# Side-chain swaps in a minibinder against a lycopene cyclase family protein

The target was a lycopene cyclase family protein from Enterobacterales, and the sequence used may represent a single domain. Its binding site combined largely hydrophobic helical surfaces with neighbouring strands and loops.

Target sequence: MSWDLILVGAGLANGLIAWRLKQRHPQMKILMLEQGASPGGNHTWSFHHHDLSAAQHQWIAPLVAHRWPGYQVIFPELMRDIDQPYYTVSAERFASQLREALGDALWLNCPVADVAPDSVRLADGATLRARAVIDGRGQRAMPGWRCAWQLFVGQEWR

Starting binder, 73 residues: HRKPTKVFVFRLRIRLPPGVSLDEILDILDVVAKLIGGNDDDDDDGSGARIRVQIFDDDDDGTIVIFFSLSVS

Co-folded model of the target and the binder:
């Protein structure tokens, strides 16, 4: 089987790409491979109302697990009204939406050995072909200065 | 002591999947960057790791060049 897009890793970036592209292009053959048992891990993401455009609010809405209308700093002599609602995207809602969007094209517990511009080799030796590959595996925190973040898609090796 | 700011930049080239416009990818990545950046409610000293996504259009063949910038202080 040949895929239009394979995403390696189900972090926030890859997950949003897969989920949104599937919404916009339901005929696209999208495969997502995740090493662990669930997408997104245990993270929660938050954003304030003005962080996103009105159009972005519309399409992100199914991922929002909680919405706060705003808050106040509560002291008798100091009252500060933070008039900016904020929203939470939970790991559970993220994973649920991905499973719904991808169905059996979300492969969990599927470690990847190698990534090439048009293929992915699984840890068990199987090779999958795709027109595009996005590699979202990587370290997010690097206390040293020699570590690197990797987002590998169609990288040419020279 | 002062630690120098280190910026790690990775350049990625992707081909757009069939029927996908650059604007769609840029819109998604803009939301990603804002969700990642919006989680920094920590204002203790303003130090730490920050992630910035810079996206450049490669007009030759629909390839997108994506730069991840990680600033560590």
């Amino acid at each position: 089987m040949s895929w239009d897009l394979i995403l390696v890793g189900a972090g926030l970036a890859n997950g949003l790409i897969a989920w949104r592209l599937k919404q916009r292009h339901p005929q696209m053959k999208i495969l997502m491979l995740e090493q662990g048992a669930s997408p997104g891990g245990n993270h929660t993401w938050s954003f304030h109302h003005h962080d996103l455009s009105a159009a972005q609010h519309q399409w992100i809405a199914p991922l929002v697990a909680h919405r706060w209308p705003g808050y106040q700093v509560i002291f008798p002599e100091l009252m500060r009204d933070i008039d900016q609602p904020y929203y939470t995207v939970s790991a559970e809602r993220f994973a649920s939406q991905l499973r719904e969007a991808l169905g059996d094209a979300l492969w969990l517990n599927c470690p990847v050995a190698d990534v090439a511009p048009d293929s992915v080799r699984l840890a068990d030796g199987a090779t999958l072909r795709a027109r595009a590959v996005i590699d979202g595996r990587g370290q997010r925190a690097m206390p040293g200065w020699r570590c690197a973040w990797q987002l590998f898609v169609g990288q040419e090796w020279r | 002591h002062r630690k120098p700011t280190k910026v790690f930049v990775f350049r990625l080239r992707i081909r757009l999947p069939p029927g996908v416009s650059l604007d769609e990818i840029l819109d998604i990545l803009d939301v990603v960057a804002k969700l990642i950046g919006g989680n920094d409610d920590d204002d203790d000293d303003g130090s730490g790791a920050r992630i910035r996504v810079q996206i450049f259009d490669d007009d030759d063949d629909g390839t997108i060049v994506i730069f991840f910038s990680l600033s560590v202080s």

All structures and effects described here were predicted, and none rests on a binding measurement.

In the starting model, the binder's helix laid Ile28, Val31, Val32 and Leu35 against a target surface that included Leu12, Leu16, Trp45 and Trp59. Binder Glu24 formed a salt bridge with target Arg24. Each trial was built on and compared with the incumbent, the best design up to that point.

## The strands and the loop after the helix

Trial 1 introduced F8Y/V72I, in the binder's first and third strands, and was predicted to be neutral. Phe8 had only grazed target Cys147, and although the pose shifted, Tyr8 found no lasting partner. Neither valine nor isoleucine at position 72 engaged the target.

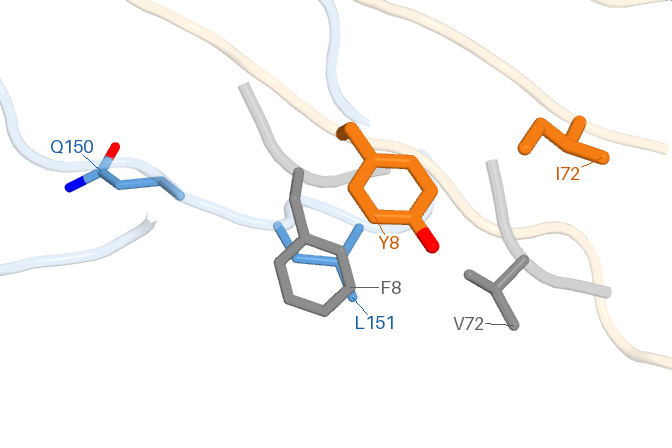
F8Y/V72I near target Gln150 and Leu151, with the old binder overlaid on the new pose, old side chains gray, new ones orange and target residues blue. Here and below, any dashes link polar atoms that lie close in one sampled model; the text follows the consensus of the predictions, so the two can differ.

In trial 2, R13E/F68Y left predicted affinity about the same. Neither original strand residue had a steady contact, whereas Glu13 rested against target Trp145 and Tyr68 brushed target Ala13. The binder moved and gained contacts elsewhere, but these brought no net advantage.

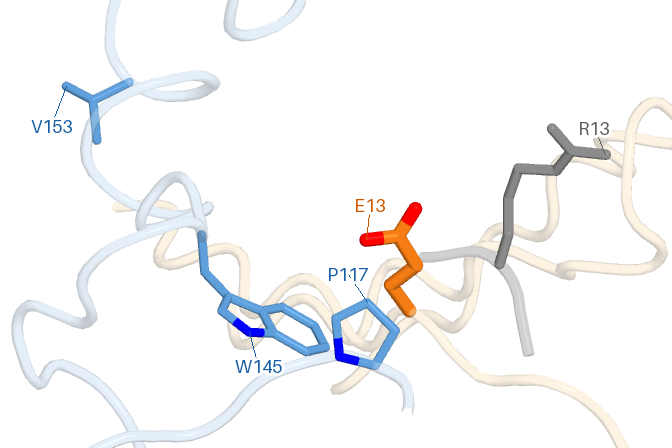
R13E with target Pro117, Trp145 and Val153.

Trial 3, F56Y in the second strand, had no appreciable predicted effect. Neither ring held a target contact, although a change of pose brought binder Ile36 against target Leu12.

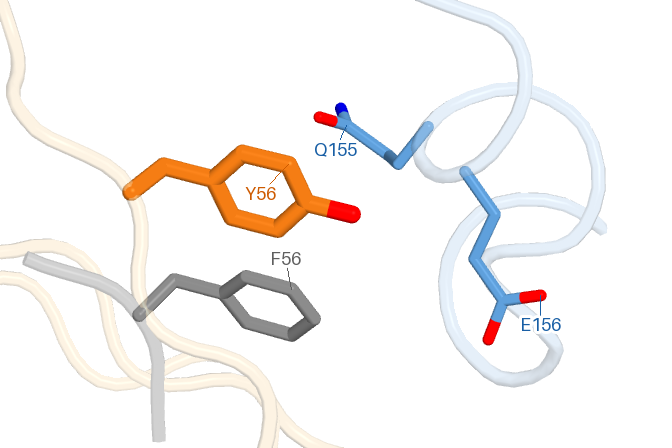
F56Y near target Gln155 and Glu156, with the old binder overlaid on the new pose.

The loop swap N39A, in trial 4, was predicted to be neutral. Asn39 had hydrogen-bonded to the backbone of target Thr44 and Ser46 and leaned on Trp45 between them. Alanine, whose side chain cannot form such bonds, merely skimmed these residues, suggesting that the bonds contributed little overall.

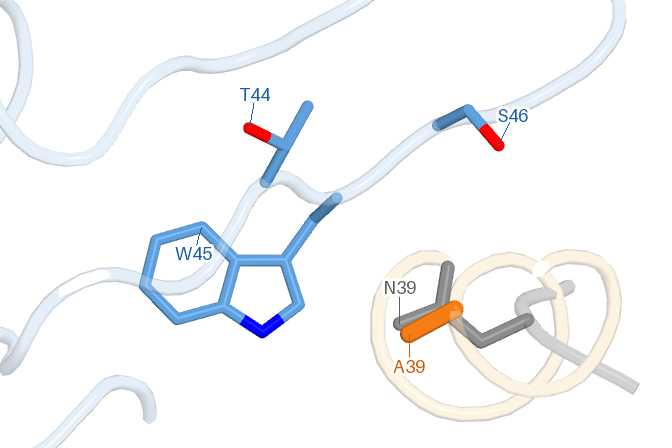
N39A with target Thr44, Trp45 and Ser46.

With R13H, trial 5 was predicted to bind about as tightly as the incumbent. In a shifted pose, His13 made only glancing contact with target Val133, while binder Pro17 reached target Ala132.

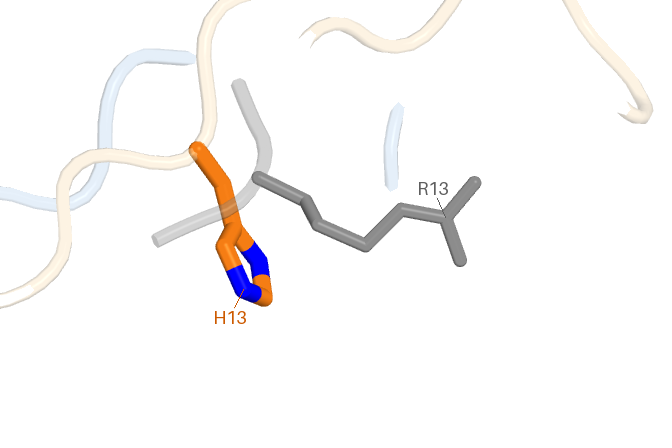
R13H with the old binder overlaid on the new pose and no target residue near enough to draw.

Trial 6 made the swap F8V, and predicted affinity held level. The pose changed, exchanging a faint contact with target Cys147 for one with Gln150. Binder position 8 apparently had little to lose in this setting.

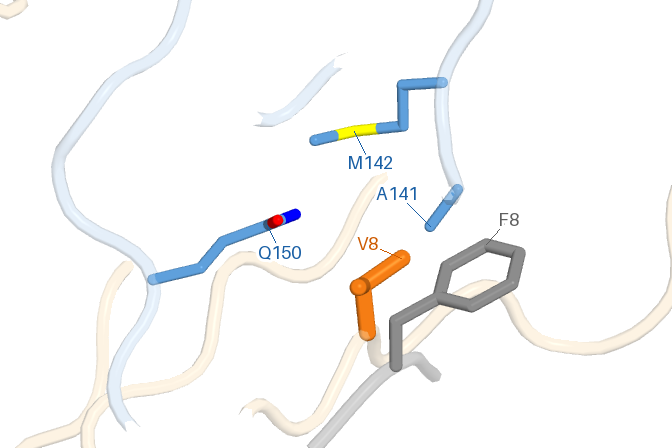
F8V near target Ala141, Met142 and Gln150, with the old binder overlaid on the new pose.

F10L, further along the first strand, was predicted to be neutral in trial 7. Phe10 had lain against target Ala148, and Leu10 met target Leu151 after the binder moved. One hydrophobic contact plausibly replaced another.

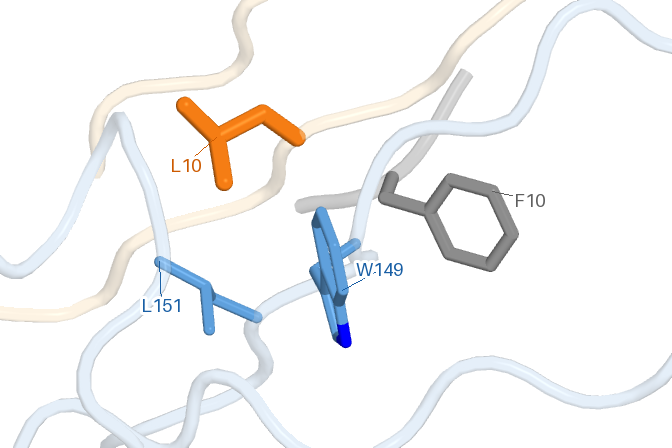
F10L near target Trp149 and Leu151, with the old binder overlaid on the new pose.

## The helix

Trial 8 placed L35Q in the helix, with little change in predicted binding. Leu35 had contacted target Leu12, Trp45 and Phe47, of which the polar glutamine kept only Trp45. New contacts in the altered pose, including binder Arg15 against target Pro117, may have compensated.

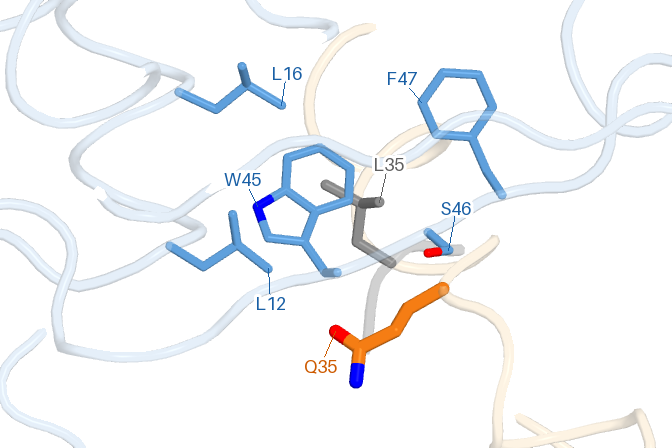
L35Q with target Leu12, Leu16, Trp45, Ser46 and Phe47.

In trial 9, L29K was predicted to be deleterious. Leu29 had only lightly touched target Ile17, and the lysine variant could not be placed reliably on the target. A charge may have been unwelcome near this hydrophobic surface or within the binder's fold, but no contacts were available to settle the cause. The starting design remained the incumbent.

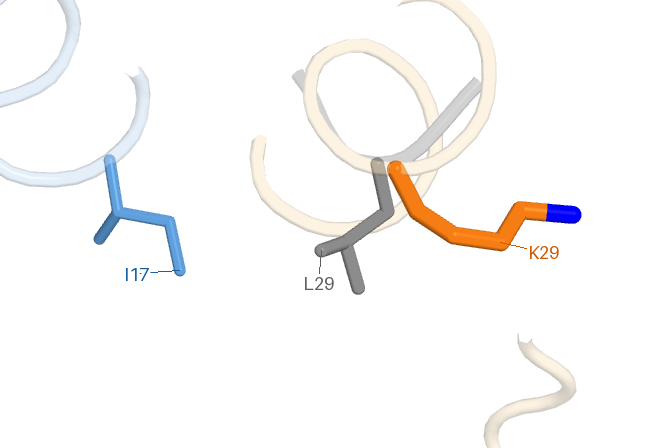
L29K with target Ile17.

## Along the first strand and around the binder's fold

Trial 10 introduced I14M into the first strand, and predicted affinity rose. Ile14 had lacked a steady partner, whereas Met14 settled against target Ile134. In the new pose, binder Arg13 formed a main-chain hydrogen bond with target Asp135, and binder Arg15 and Pro17 met target Pro117 and Ala132, respectively. Binder Val20 lost target Met28. The flexible, unbranched methionine may have helped the binder and target strands to align. This variant became the incumbent.

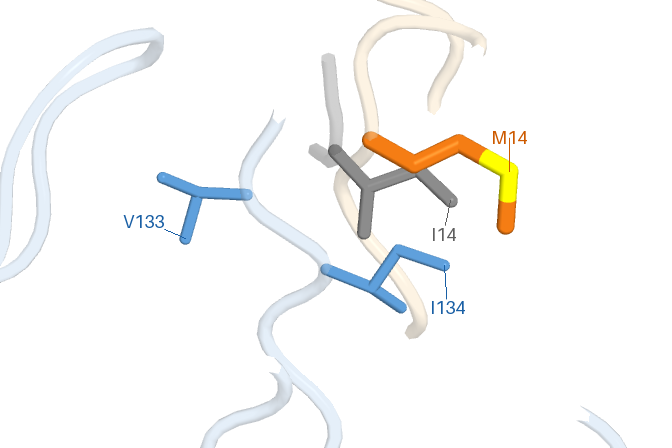
I14M near target Val133 and Ile134, with the old binder overlaid on the new pose.

The loop swap N39S was predicted to be neutral in trial 11. Asn39 by now sat only loosely against the target. Serine regained packing with target Trp45 and a hydrogen bond to the backbone of target Ser46, but, as in trial 4, these interactions seemed to matter little. Asparagine was retained.

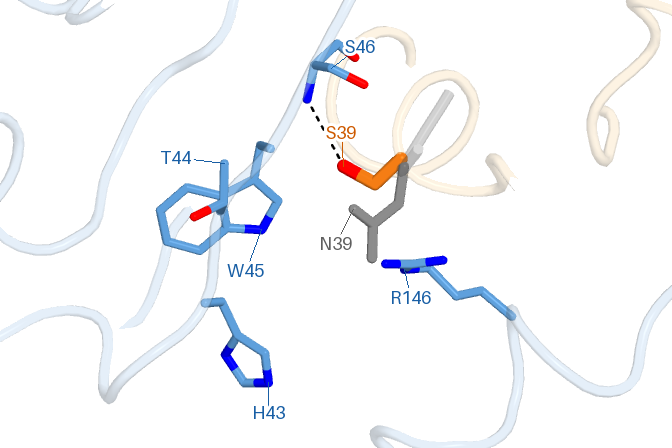
N39S with target His43, Thr44, Trp45, Ser46 and Arg146.

In trial 12, V7Y was predicted to boost binding. Val7, early in the first strand, had scarcely reached target Met142, while the larger tyrosine lay against target Arg146 and Ala148. Its binder neighbour Phe8 gained packing with target Met142 and Trp145 and a main-chain hydrogen bond with target Arg146, although binder Ile36 lost target Leu12. The ring probably helped to seat the strand along this target loop. Tyr7 was carried forward with Met14.

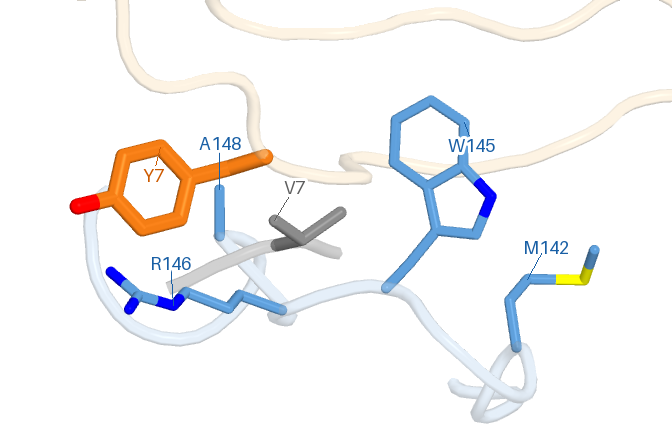
V7Y with target Met142, Trp145, Arg146 and Ala148.

Trial 13 tested R13N, and the predicted effect was negative. The main-chain bond to target Asp135 gave way to marginal contacts. As the pose shifted, binder Tyr7 lost target Arg146 and Ala148, and binder Phe8 lost target Met142. Because the lost bond involved the backbone, asparagine's low preference for strands offered a plausible explanation. The neutral glutamate and histidine swaps had been made before this pairing formed, so they had no such bond to disturb. Arg13 stayed.

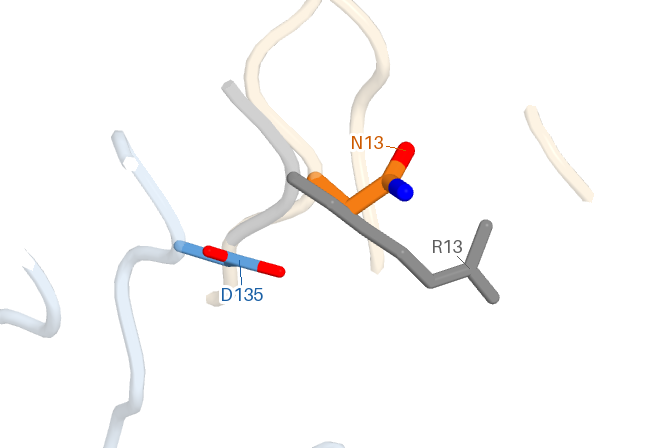
R13N with target Asp135.

Trial 14 repeated F56Y on the current incumbent, and predicted affinity was essentially unchanged. Position 56 still had no stable partner, and binder Val31 lost its contact with target Ile60 without evident cost. The swap was not kept.

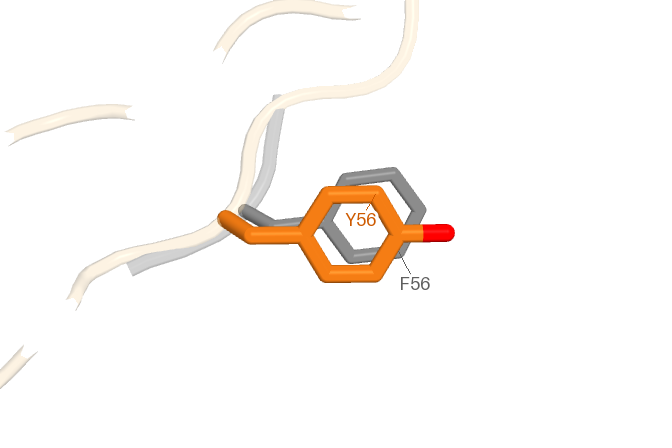
F56Y, with no target residue near enough to draw.

The F8V/M14I variant of trial 15 was predicted to bind more weakly. Val8 preserved the main-chain bonds to target Arg146 and Ala148 and the contact with target Trp145, but lost target Met142. Ile14 still touched target Ile134, as methionine had. Removing the ring may have mattered more than in trial 6, now that Phe8 was engaged, but the pair also reversed an earlier favourable swap. Neither change could be blamed alone, and both were discarded.

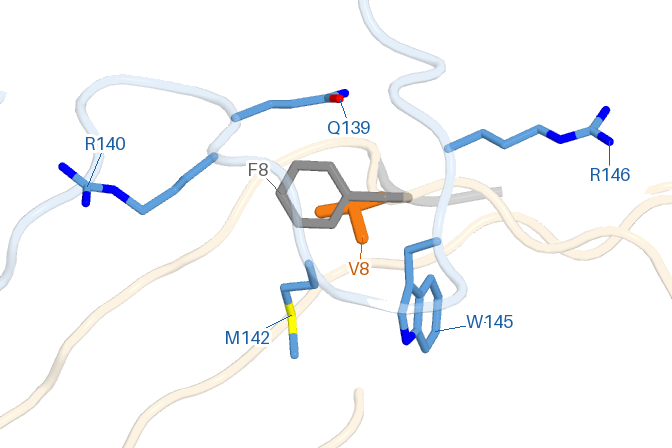
F8V with target Gln139, Arg140, Met142, Trp145 and Arg146.

Trial 16 combined strand and helix swaps, F10D/I36Y, and was predicted to be beneficial. Phe10 had rested on target Ala13, whereas Asp10 only brushed target Ala13, Gly136 and Gly138. Tyr36 packed against target Leu12, which Ile36 had hardly reached. Fuller packing by the helix may have outweighed the loss at position 10, or the smaller aspartate may have made room, but the swaps were not tested separately. Both were kept.

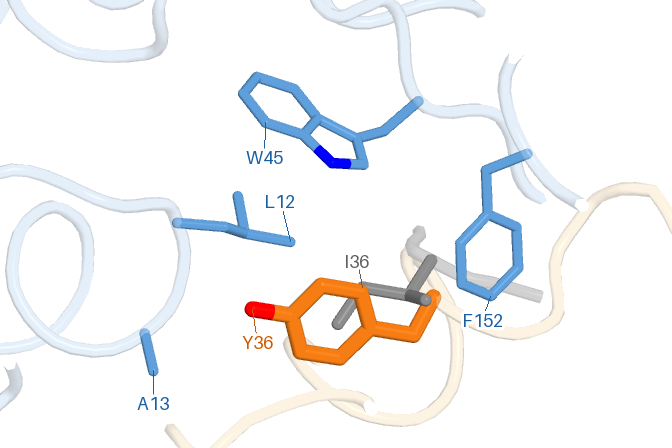
I36Y with target Leu12, Ala13, Trp45 and Phe152.

## The assembled interface

The best design overall carried V7Y/F10D/I14M/I36Y. It was predicted to bind far more tightly than the starting design, and its interface was modelled with confidence.

Final binder sequence: HRKPTKYFVDRLRMRLPPGVSLDEILDILDVVAKLYGGNDDDDDDGSGARIRVQIFDDDDDGTIVIFFSLSVS

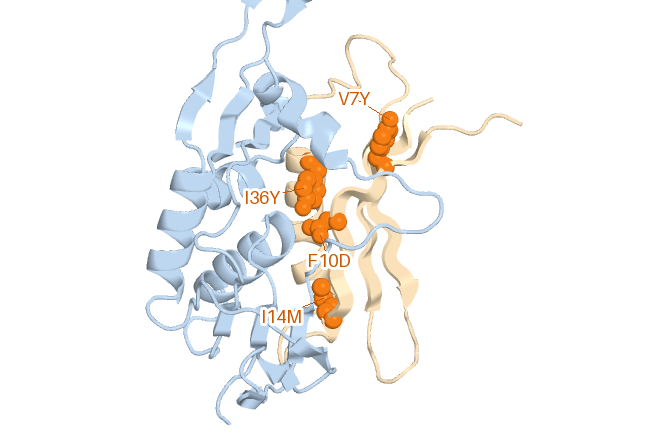
The whole final complex, with the target pale blue, the binder pale orange and side chains that differ from the start shown as orange spheres.

The predictions favoured a binder whose first strand was secured at both ends. At one end, aromatic Tyr7 and Phe8 lay along the target stretch from Met142 to Leu151. At the other, hydrophobic Met14 met target Ile134, and the backbone of Arg13 paired with target Asp135. Tyr7 and Met14 had the clearest support, each from a single swap.

On the helix, the favoured design presented nonpolar Ile28, Val31, Val32 and Leu35 to the surface around target Leu12, Leu16, Trp45 and Trp59. Aromatic Tyr36 extended this face, though it was supported only together with Asp10. Binder Glu24, Asp27 and Asp30 supplied polar contacts to target Arg24, His25, Gln56 and Trp59, but were never varied.

The swaps tried at binder positions 39, 56, 68 and 72 offered no predicted gain. The models argued against lysine at position 29, asparagine at position 13 once the strands had paired, and the joint replacement of Phe8 and Met14 with valine and isoleucine.